The starting design is an 88-residue minibinder that lays its first and third helices against a phosphoesterase from Rubrobacteraceae, with a short strand and loop following alongside. All the structures and outcomes described here are computed, and none has been measured in the lab.

Target sequence: MRVVVLADTHLPRRAKRLPEALTPHLEGADAILHAGDLMDLALLDELEDYAPTLAVRGNLDPPDVRLPESRELELAGVRIAMIHDSGRKEGRARRMRRRFPDARVVVFGHSHIPLLEDDGALMLLNPGSPTDRRRQPQHTFALLDLADGEVEARILALP

Starting design: MFSEEERALLKLFRRAAFYLQDAYFARSPDGSPDDLAALLREFRDGQAEVIRRTLSPEEAERVIAAIDRNVEKHLRFLRSTSGSFDRQ

Structure prediction before any mutation:
């Protein structure tokens, strides 16, 4: 099972559309996770054309959007939690283990800083932003490959 | 290829499917994939009736086939969630 992971797309403010380099990955996705700050719900319509999409509310998303603050789900035997803001860098892993004690993966965004840390029990994943890299050298997104309770994650750069 | 009108109908279905899925799991912490599957098929059937009245037979079949592929993707995704739930 292949999952595309996005966050902090900020459409249309930072870019008018998703980068074309994302298209082959979206076409190959079995599901899409968006960790918040979509800013335009038309993005959800676009992502749904490719695959079933689950999202959480970011701090810049409109208040009338029916997105939960956090989500927990199990895909291919892997327990995944999603939350936009994981809090301060210091103590993040401890806070996420406390908040989501059953999660194998916590997907988040907010900082626009790509991060992949895995201690064998908890994987922390921020895909970065495909459209709004801030001070990062590259725009990024992530892939999750899930099978039989096992997870492999990659952060990929976009041109 | 889909016309502008056909894309609008597909968009309406996909948006409704997204919100139906979200509302169902939010209201039913022990929600069954079978219950959501029944709701998606019922909504699909209602939309297919409207589409057949609105479009030519060829256009209607193309749009309905695209909706059915989207429903199948959602059903496959739900089976892979192993009874997971969106909590608030």

On the binder's first helix, Lys11, Arg14 and Arg15 face an acidic target helix carrying Asp45, Glu48 and Asp49. Binder Phe18 rests against target Leu44, Glu48 and Leu67, and binder Asp22 pairs with target Arg71. From the third helix, Lys73 and His74 hydrogen-bond to the target near its Pro52, while binder Phe77 covers a hydrophobic patch of target Met1, Ala31, Pro52, Leu54 and Leu75. Every mutation below is in the binder, and each mutant is compared with the baseline, the best design up to that point.

What happens with Lys73Arg and Ser80Lys, both on the third helix?

Prediction: The pair outperforms the start in silico and becomes the baseline. Lys73 hydrogen-bonds to the backbone of target Tyr50, while arginine, with its broader head, also reaches that of Asp49. Lys80 stays against target Met1 and trades serine's backbone bond with target Ala76 for a salt bridge to Asp30. Either new link could be responsible.

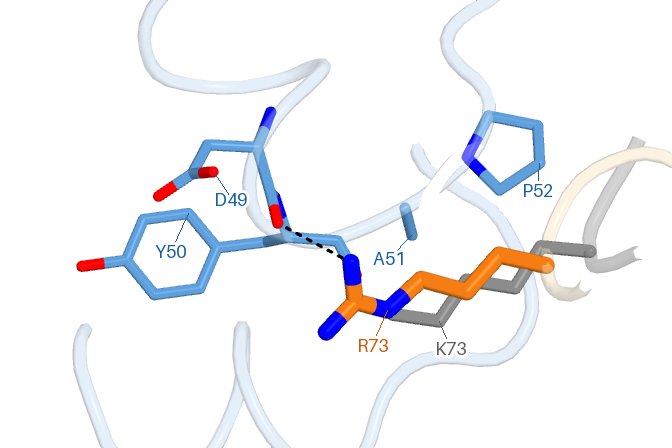
Lys73Arg beside target Asp49, Tyr50 and Pro52, with the old side chain gray, the new one orange and target residues blue. Throughout, dashed lines are the polar contacts of just the one model drawn; only those that persist from model to model count as bonds in the text.

How do Lys11Ala and Phe18Arg fare on the first helix?

Prediction: The effect is strongly negative, and no reliable complex emerges. In the baseline, Lys11 leans on target Asp45, and the Phe18 ring sits among target Leu44, Glu48, Thr53 and Leu67. Putting a charge against those leucines is plausibly costly, though this mutant cannot separate the two mutations.

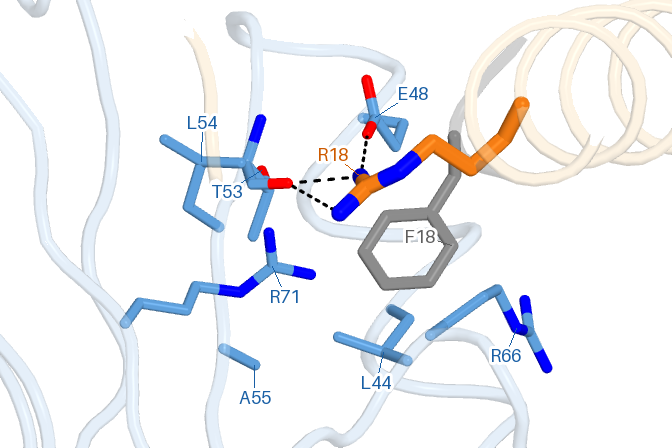
Phe18Arg near target Leu44, Glu48 and Thr53.

What if Phe18Arg comes with Phe25Val instead?

Prediction: This mutant is predicted to bind far worse, with no convincing placement on the target. Phe25, farther along the first helix, normally covers target Leu54 and Leu73. The helix thus gives up both aromatic rings, and probably much of its hydrophobic grip.

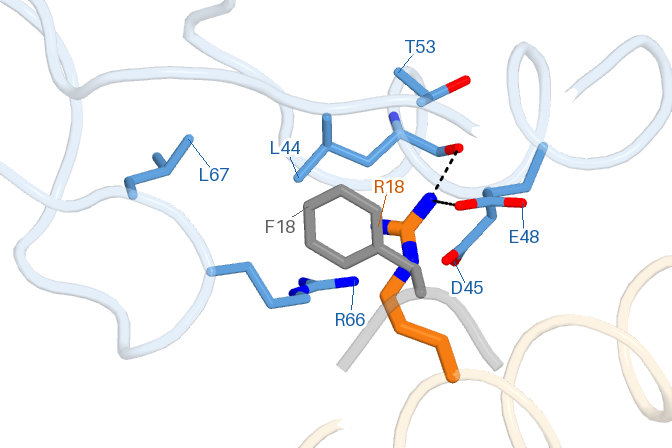
Phe18Arg with target Leu44, Glu48 and Leu67.

What does Phe25Val do alone?

Prediction: It is severely damaging, enough by itself to leave the binding mode uncertain. Valine is hydrophobic too, but it is short, branched and less comfortable in a helix. It likely cannot span target Leu54 and Leu73 as the ring does.

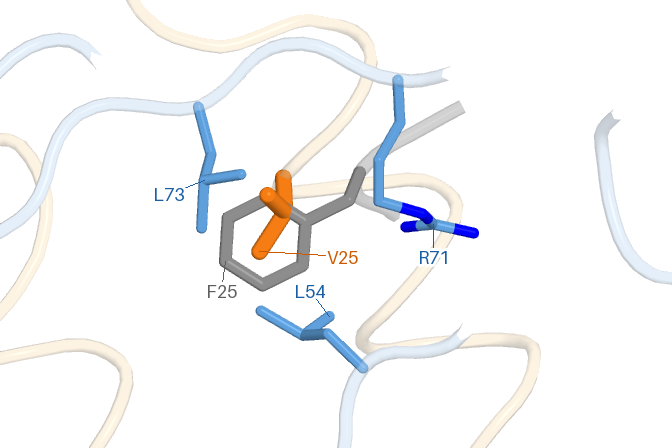
Phe25Val facing target Leu54, Arg71 and Leu73.

And Arg14His together with Phe18Arg?

Prediction: The mutant underperforms badly in silico and finds no dependable pose. Baseline Arg14 forms a salt bridge with target Asp49 and a hydrogen bond to the backbone of Asp45. That arginine goes along with the Phe18 ring one turn away, so either loss could matter.

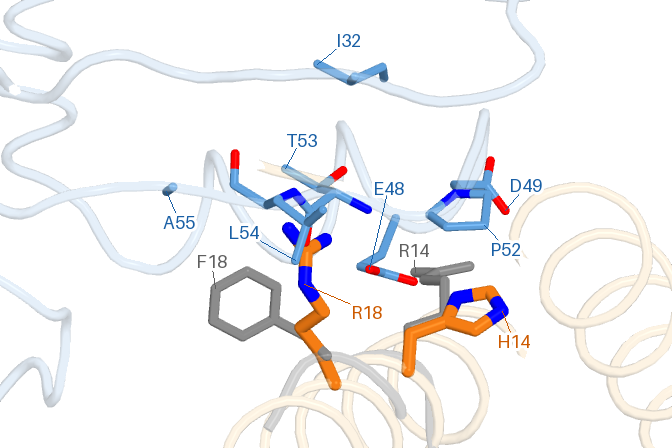
Phe18Arg and Arg14His overlaid on the baseline pose, near target Glu48, Asp49 and Leu54.

How does Arg14His behave by itself?

Prediction: It is advantageous, and it joins the baseline. Histidine gives up the salt bridge but keeps the bond to the backbone of target Asp45 and still nestles against Glu48 and Asp49. Elsewhere, binder Arg73 settles against target Tyr50, and binder Lys80 makes the backbone bond with target Ala76. A compact ring may simply fit better here. The result also points to Phe18Arg as the problem in the previous mutant.

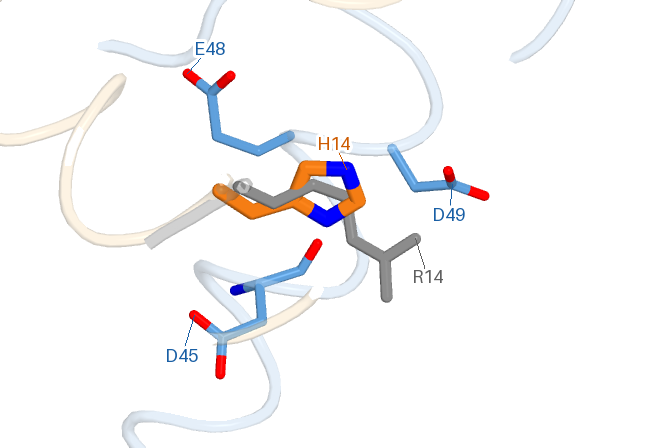
Arg14His against target Asp45, Glu48 and Asp49.

What comes of Ala26Lys with Lys80Asp?

Prediction: The effect is sharply negative, leaving no trustworthy pose. Ala26, on the first helix, only grazes target Arg71, while Lys80 lies on target Met1, near Asp30. Each mutation may bring like charges together, lysine by the arginine and aspartate by the aspartate, but their shares are unknown.

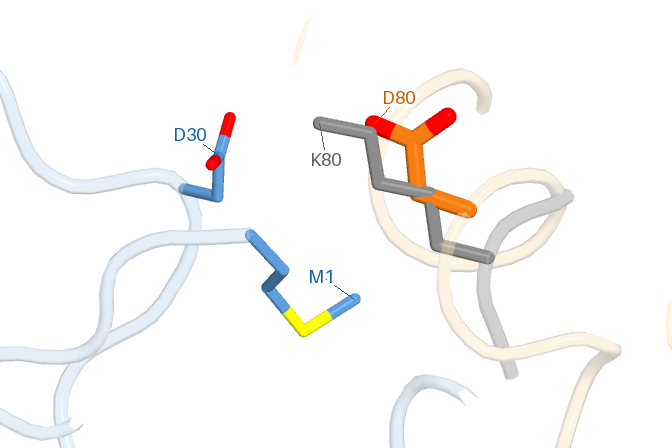
Lys80Asp overlaid on the baseline pose, beside target Met1 and Asp30.

Moving to the binder's strand, what about Thr81Ala and Ser82Lys?

Prediction: The mutant is predicted to bind better, and both mutations are kept. Position 81 makes only glancing contact with target Glu74 and Leu75, before and after. Baseline Ser82 has no consistent partner, whereas Lys82 pairs with target Glu74 through both backbone and charge. Binder Phe85 also comes to rest on target Glu72, Leu73 and Arg79. The lysine is the likelier contributor, although it is not tested alone.

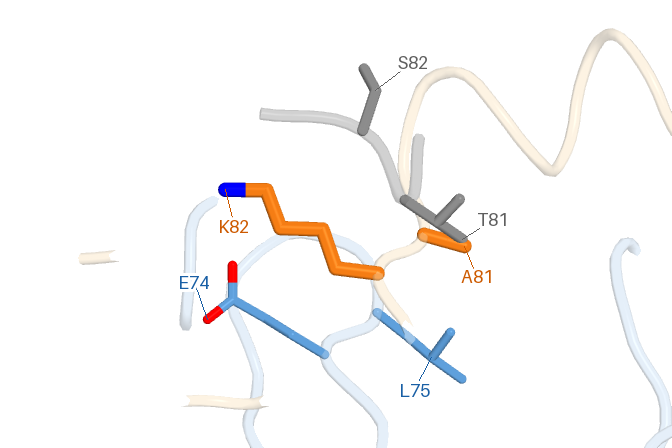
Ser82Lys and Thr81Ala by target Glu74 and Leu75, with the old binder overlaid on the new pose.

How does the third helix take Asn70Arg and His74Val?

Prediction: The pair is very damaging. Asn70 and His74 both hydrogen-bond to the side chain of target Glu48. Arg70 offers it a salt bridge instead, but Val74 cannot bond to it and hardly reaches target Pro52, where histidine rested. Binder Gln21 shifts from target Leu54 toward Glu48 and Pro52, and binder Arg15 loses its bond to the backbone of target Leu41. The new charge pair apparently cannot make up for the disturbed network.

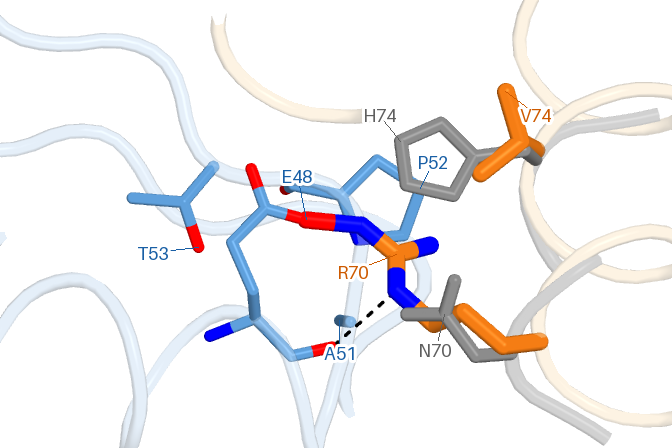
Asn70Arg and His74Val around target Glu48 and Pro52.

What is the effect of His14Gln plus Arg15Met?

Prediction: It is strongly negative, and the complex is no longer modelled with confidence. His14 normally sits against the target's acidic helix, while Arg15 bridges to target Asp45 and bonds to the backbone of Leu41. Methionine offers length without arginine's charge or hydrogen-bond donors, a plausible cause, though glutamine may contribute.

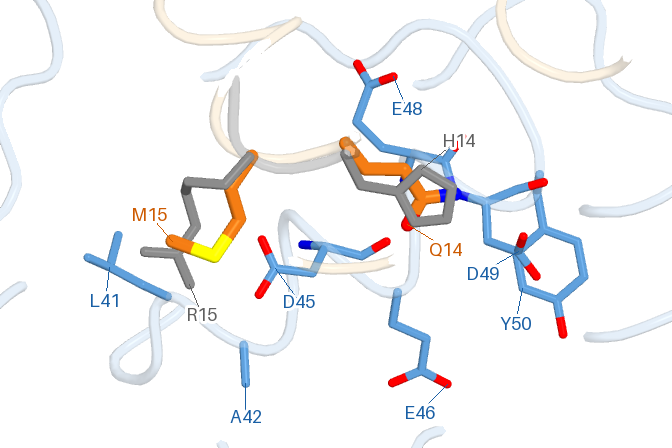
Arg15Met and His14Gln overlaid on the baseline pose, near target Leu41, Asp45, Glu48 and Asp49.

What about Phe18Leu combined with Asn70Phe?

Prediction: This mutant is predicted to bind much worse, with no well-defined placement. Leucine keeps position 18 hydrophobic but offers less surface to target Leu44 and Leu67. Phenylalanine at 70 cannot reproduce asparagine's hydrogen bonds to target Glu48. Either change might explain the result.

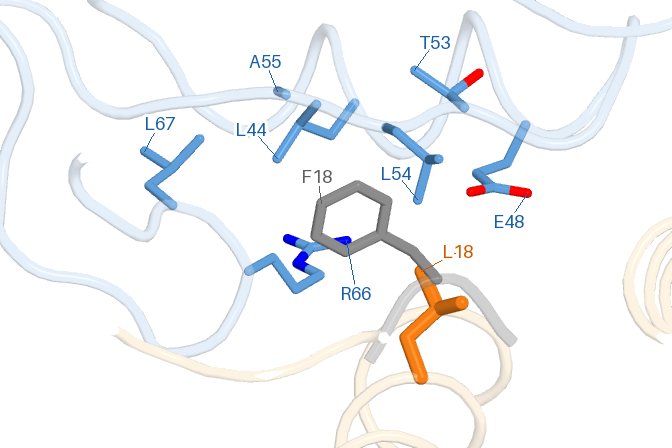
Phe18Leu among target Leu44, Glu48 and Leu67.

How do Ala26Asp and Gly83Pro perform?

Prediction: They outperform the baseline in silico and are carried forward. Ala26 has no regular partner at this stage, and Asp26 just brushes target Pro68 and Arg71. Pro83, like glycine, only skims the target strand around Glu72 and Leu73. Binder Asp22 gains a backbone-mediated hydrogen bond with target Arg71, while binder Phe85 loses its contacts. The contacts do not clearly explain the gain, though a favorable charge near Arg71 or a stiffer strand might.

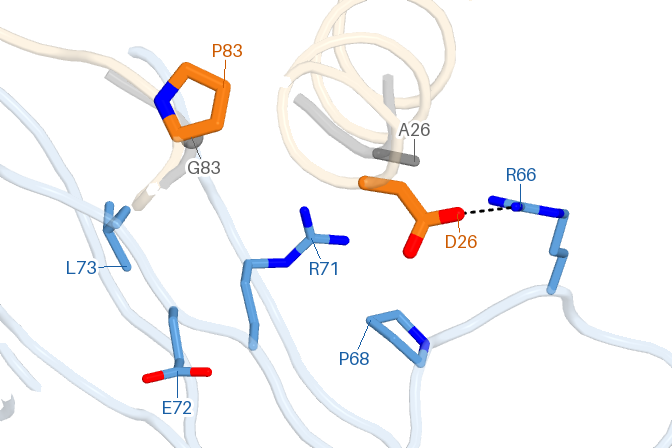
Gly83Pro and Ala26Asp near target Pro68, Arg71, Glu72 and Leu73.

What happens when Lys11Ala is paired with Asp86Ser?

Prediction: The effect is positive, and this becomes the baseline. Ala11 still touches target Asp45, as lysine did. In the binder's last loop, Asp86 sits near the like charges of target Glu72 and Asp102, whereas serine hydrogen-bonds to Glu72 and rests on Pro101. Binder Arg87 gains a salt bridge to target Asp102, and binder Tyr19 and Phe25 pick up target Arg66 and Arg71, respectively. Relief of repulsion is the likely reason. Alanine is evidently tolerated at 11 here, which again casts suspicion on Phe18Arg in their earlier pairing.

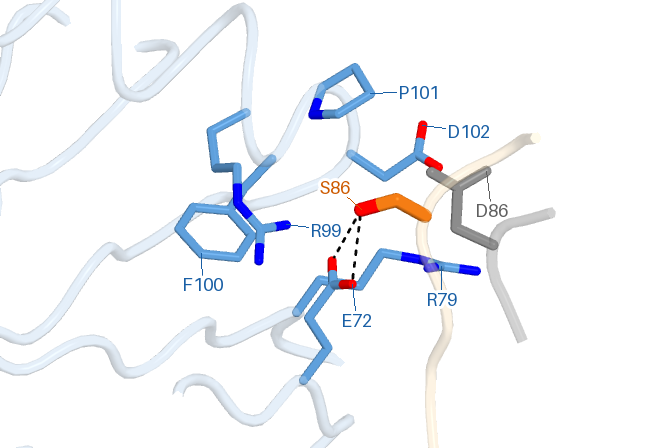
Asp86Ser beside target Glu72, Pro101 and Asp102.

What does Ser84Thr do in the same loop?

Prediction: It underperforms in silico and is dropped. Ser84 pairs backbones with target Glu72, lies against Leu73 and hydrogen-bonds to Arg79. Thr84 makes its backbone bond with target Glu74 instead. Binder Lys80 regains target Asp30, but binder Phe25 loses target Arg71 and Leu73. The extra methyl group seems to push the loop out of register.

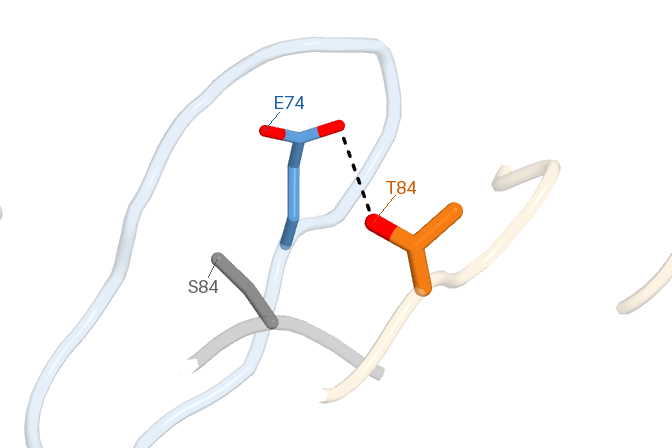
Ser84Thr beside target Glu74, with the old binder overlaid on the new pose.

How about His14Lys with Pro83Trp?

Prediction: The mutant is predicted to bind far worse. Lys14 keeps histidine's contacts and adds a salt bridge to target Asp49, and Trp83 presses on target Leu73, which proline only skims. Yet binder Phe18 loses target Glu48 and Leu54, and binder Arg15 loses its backbone bond to target Leu41. The local gains may come at the cost of unseating the first helix.

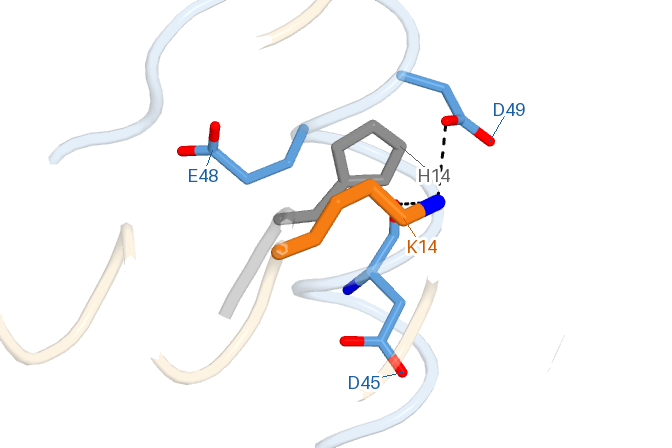
His14Lys facing target Asp45, Glu48 and Asp49.

What follows from Phe18Glu and Tyr19Thr?

Prediction: They are heavily damaging, and no credible pose remains. By now Phe18 touches target Leu44, Glu48, Thr53, Leu54, Ala55 and Leu67, and Tyr19 lies on target Arg66. Glutamate would place a negative charge among nonpolar groups and next to Glu48, while threonine may be too short to replace tyrosine.

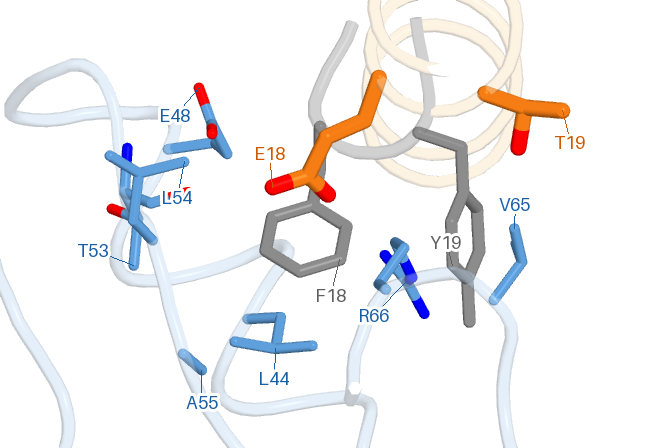
Phe18Glu and Tyr19Thr near target Leu44, Glu48, Leu54 and Arg66.

What do Phe77Met and Lys82Tyr bring?

Prediction: The effect is markedly negative. Met77 keeps target Met1, Ala31 and Pro52 but misses Leu54 and Leu75, which the ring reaches. Tyr82 bonds to the backbone of target Glu74 but lacks lysine's salt bridge. The whole binder shifts, bringing its Arg15 near the like charge of target Arg66. Both mutations probably loosen the hold.

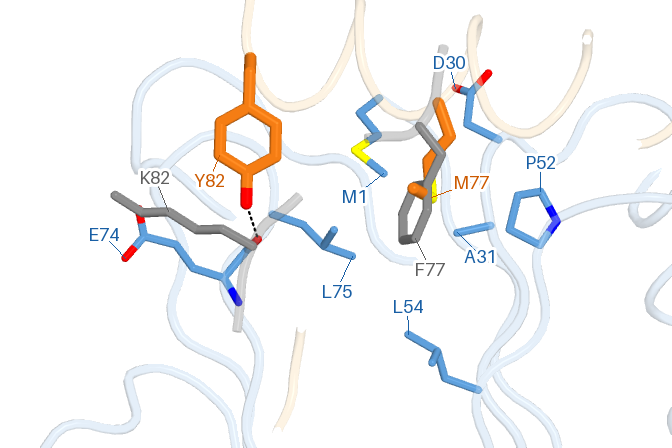
Phe77Met and Lys82Tyr with target Met1, Pro52, Leu54, Glu74 and Leu75.

The best design overall is the baseline reached with Lys11Ala and Asp86Ser, which also carries Arg14His, Ala26Asp, Lys73Arg, Ser80Lys, Thr81Ala, Ser82Lys and Gly83Pro. It is predicted to bind far better than the start, with a confidently modelled interface.

Final design: MFSEEERALLALFHRAAFYLQDAYFDRSPDGSPDDLAALLREFRDGQAEVIRRTLSPEEAERVIAAIDRNVERHLRFLRKAKPSFSRQ

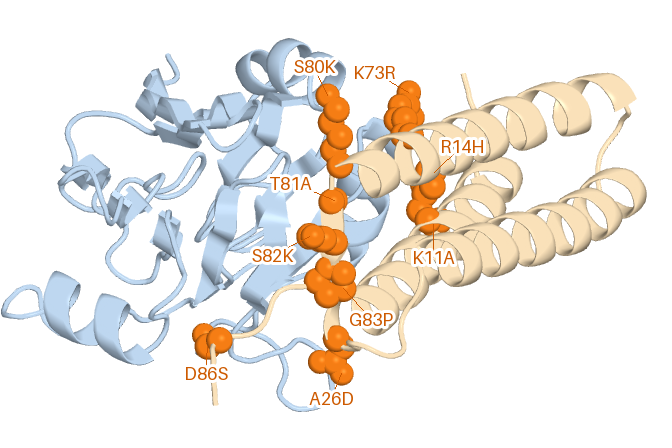
The final complex, with the target pale blue, the binder pale orange and side chains that differ from the start as orange spheres.

So what does this target want from a binder? The predictions favor phenylalanines at binder positions 18, 25 and 77, covering the hydrophobic surface around target Leu54. The evidence is cleanest at 25, since the others change only alongside a second mutation. Along the target's acidic helix, they favor a compact His14, a positive Arg15, and hydrogen-bonding Asn70 and His74 for target Glu48, with Arg73 reaching the nearby target backbone.

At the edges, the favored pattern is binder Asp22 and Asp26 near target Arg71, binder Lys82 opposite target Glu74, a small Ser84, and a neutral Ser86 beside target Glu72 and Asp102. The predictions argue against shrinking or charging the aromatic anchors, placing like charges together, and adding bulk at 84. An extra salt bridge is not expected to pay if the surrounding contacts suffer for it.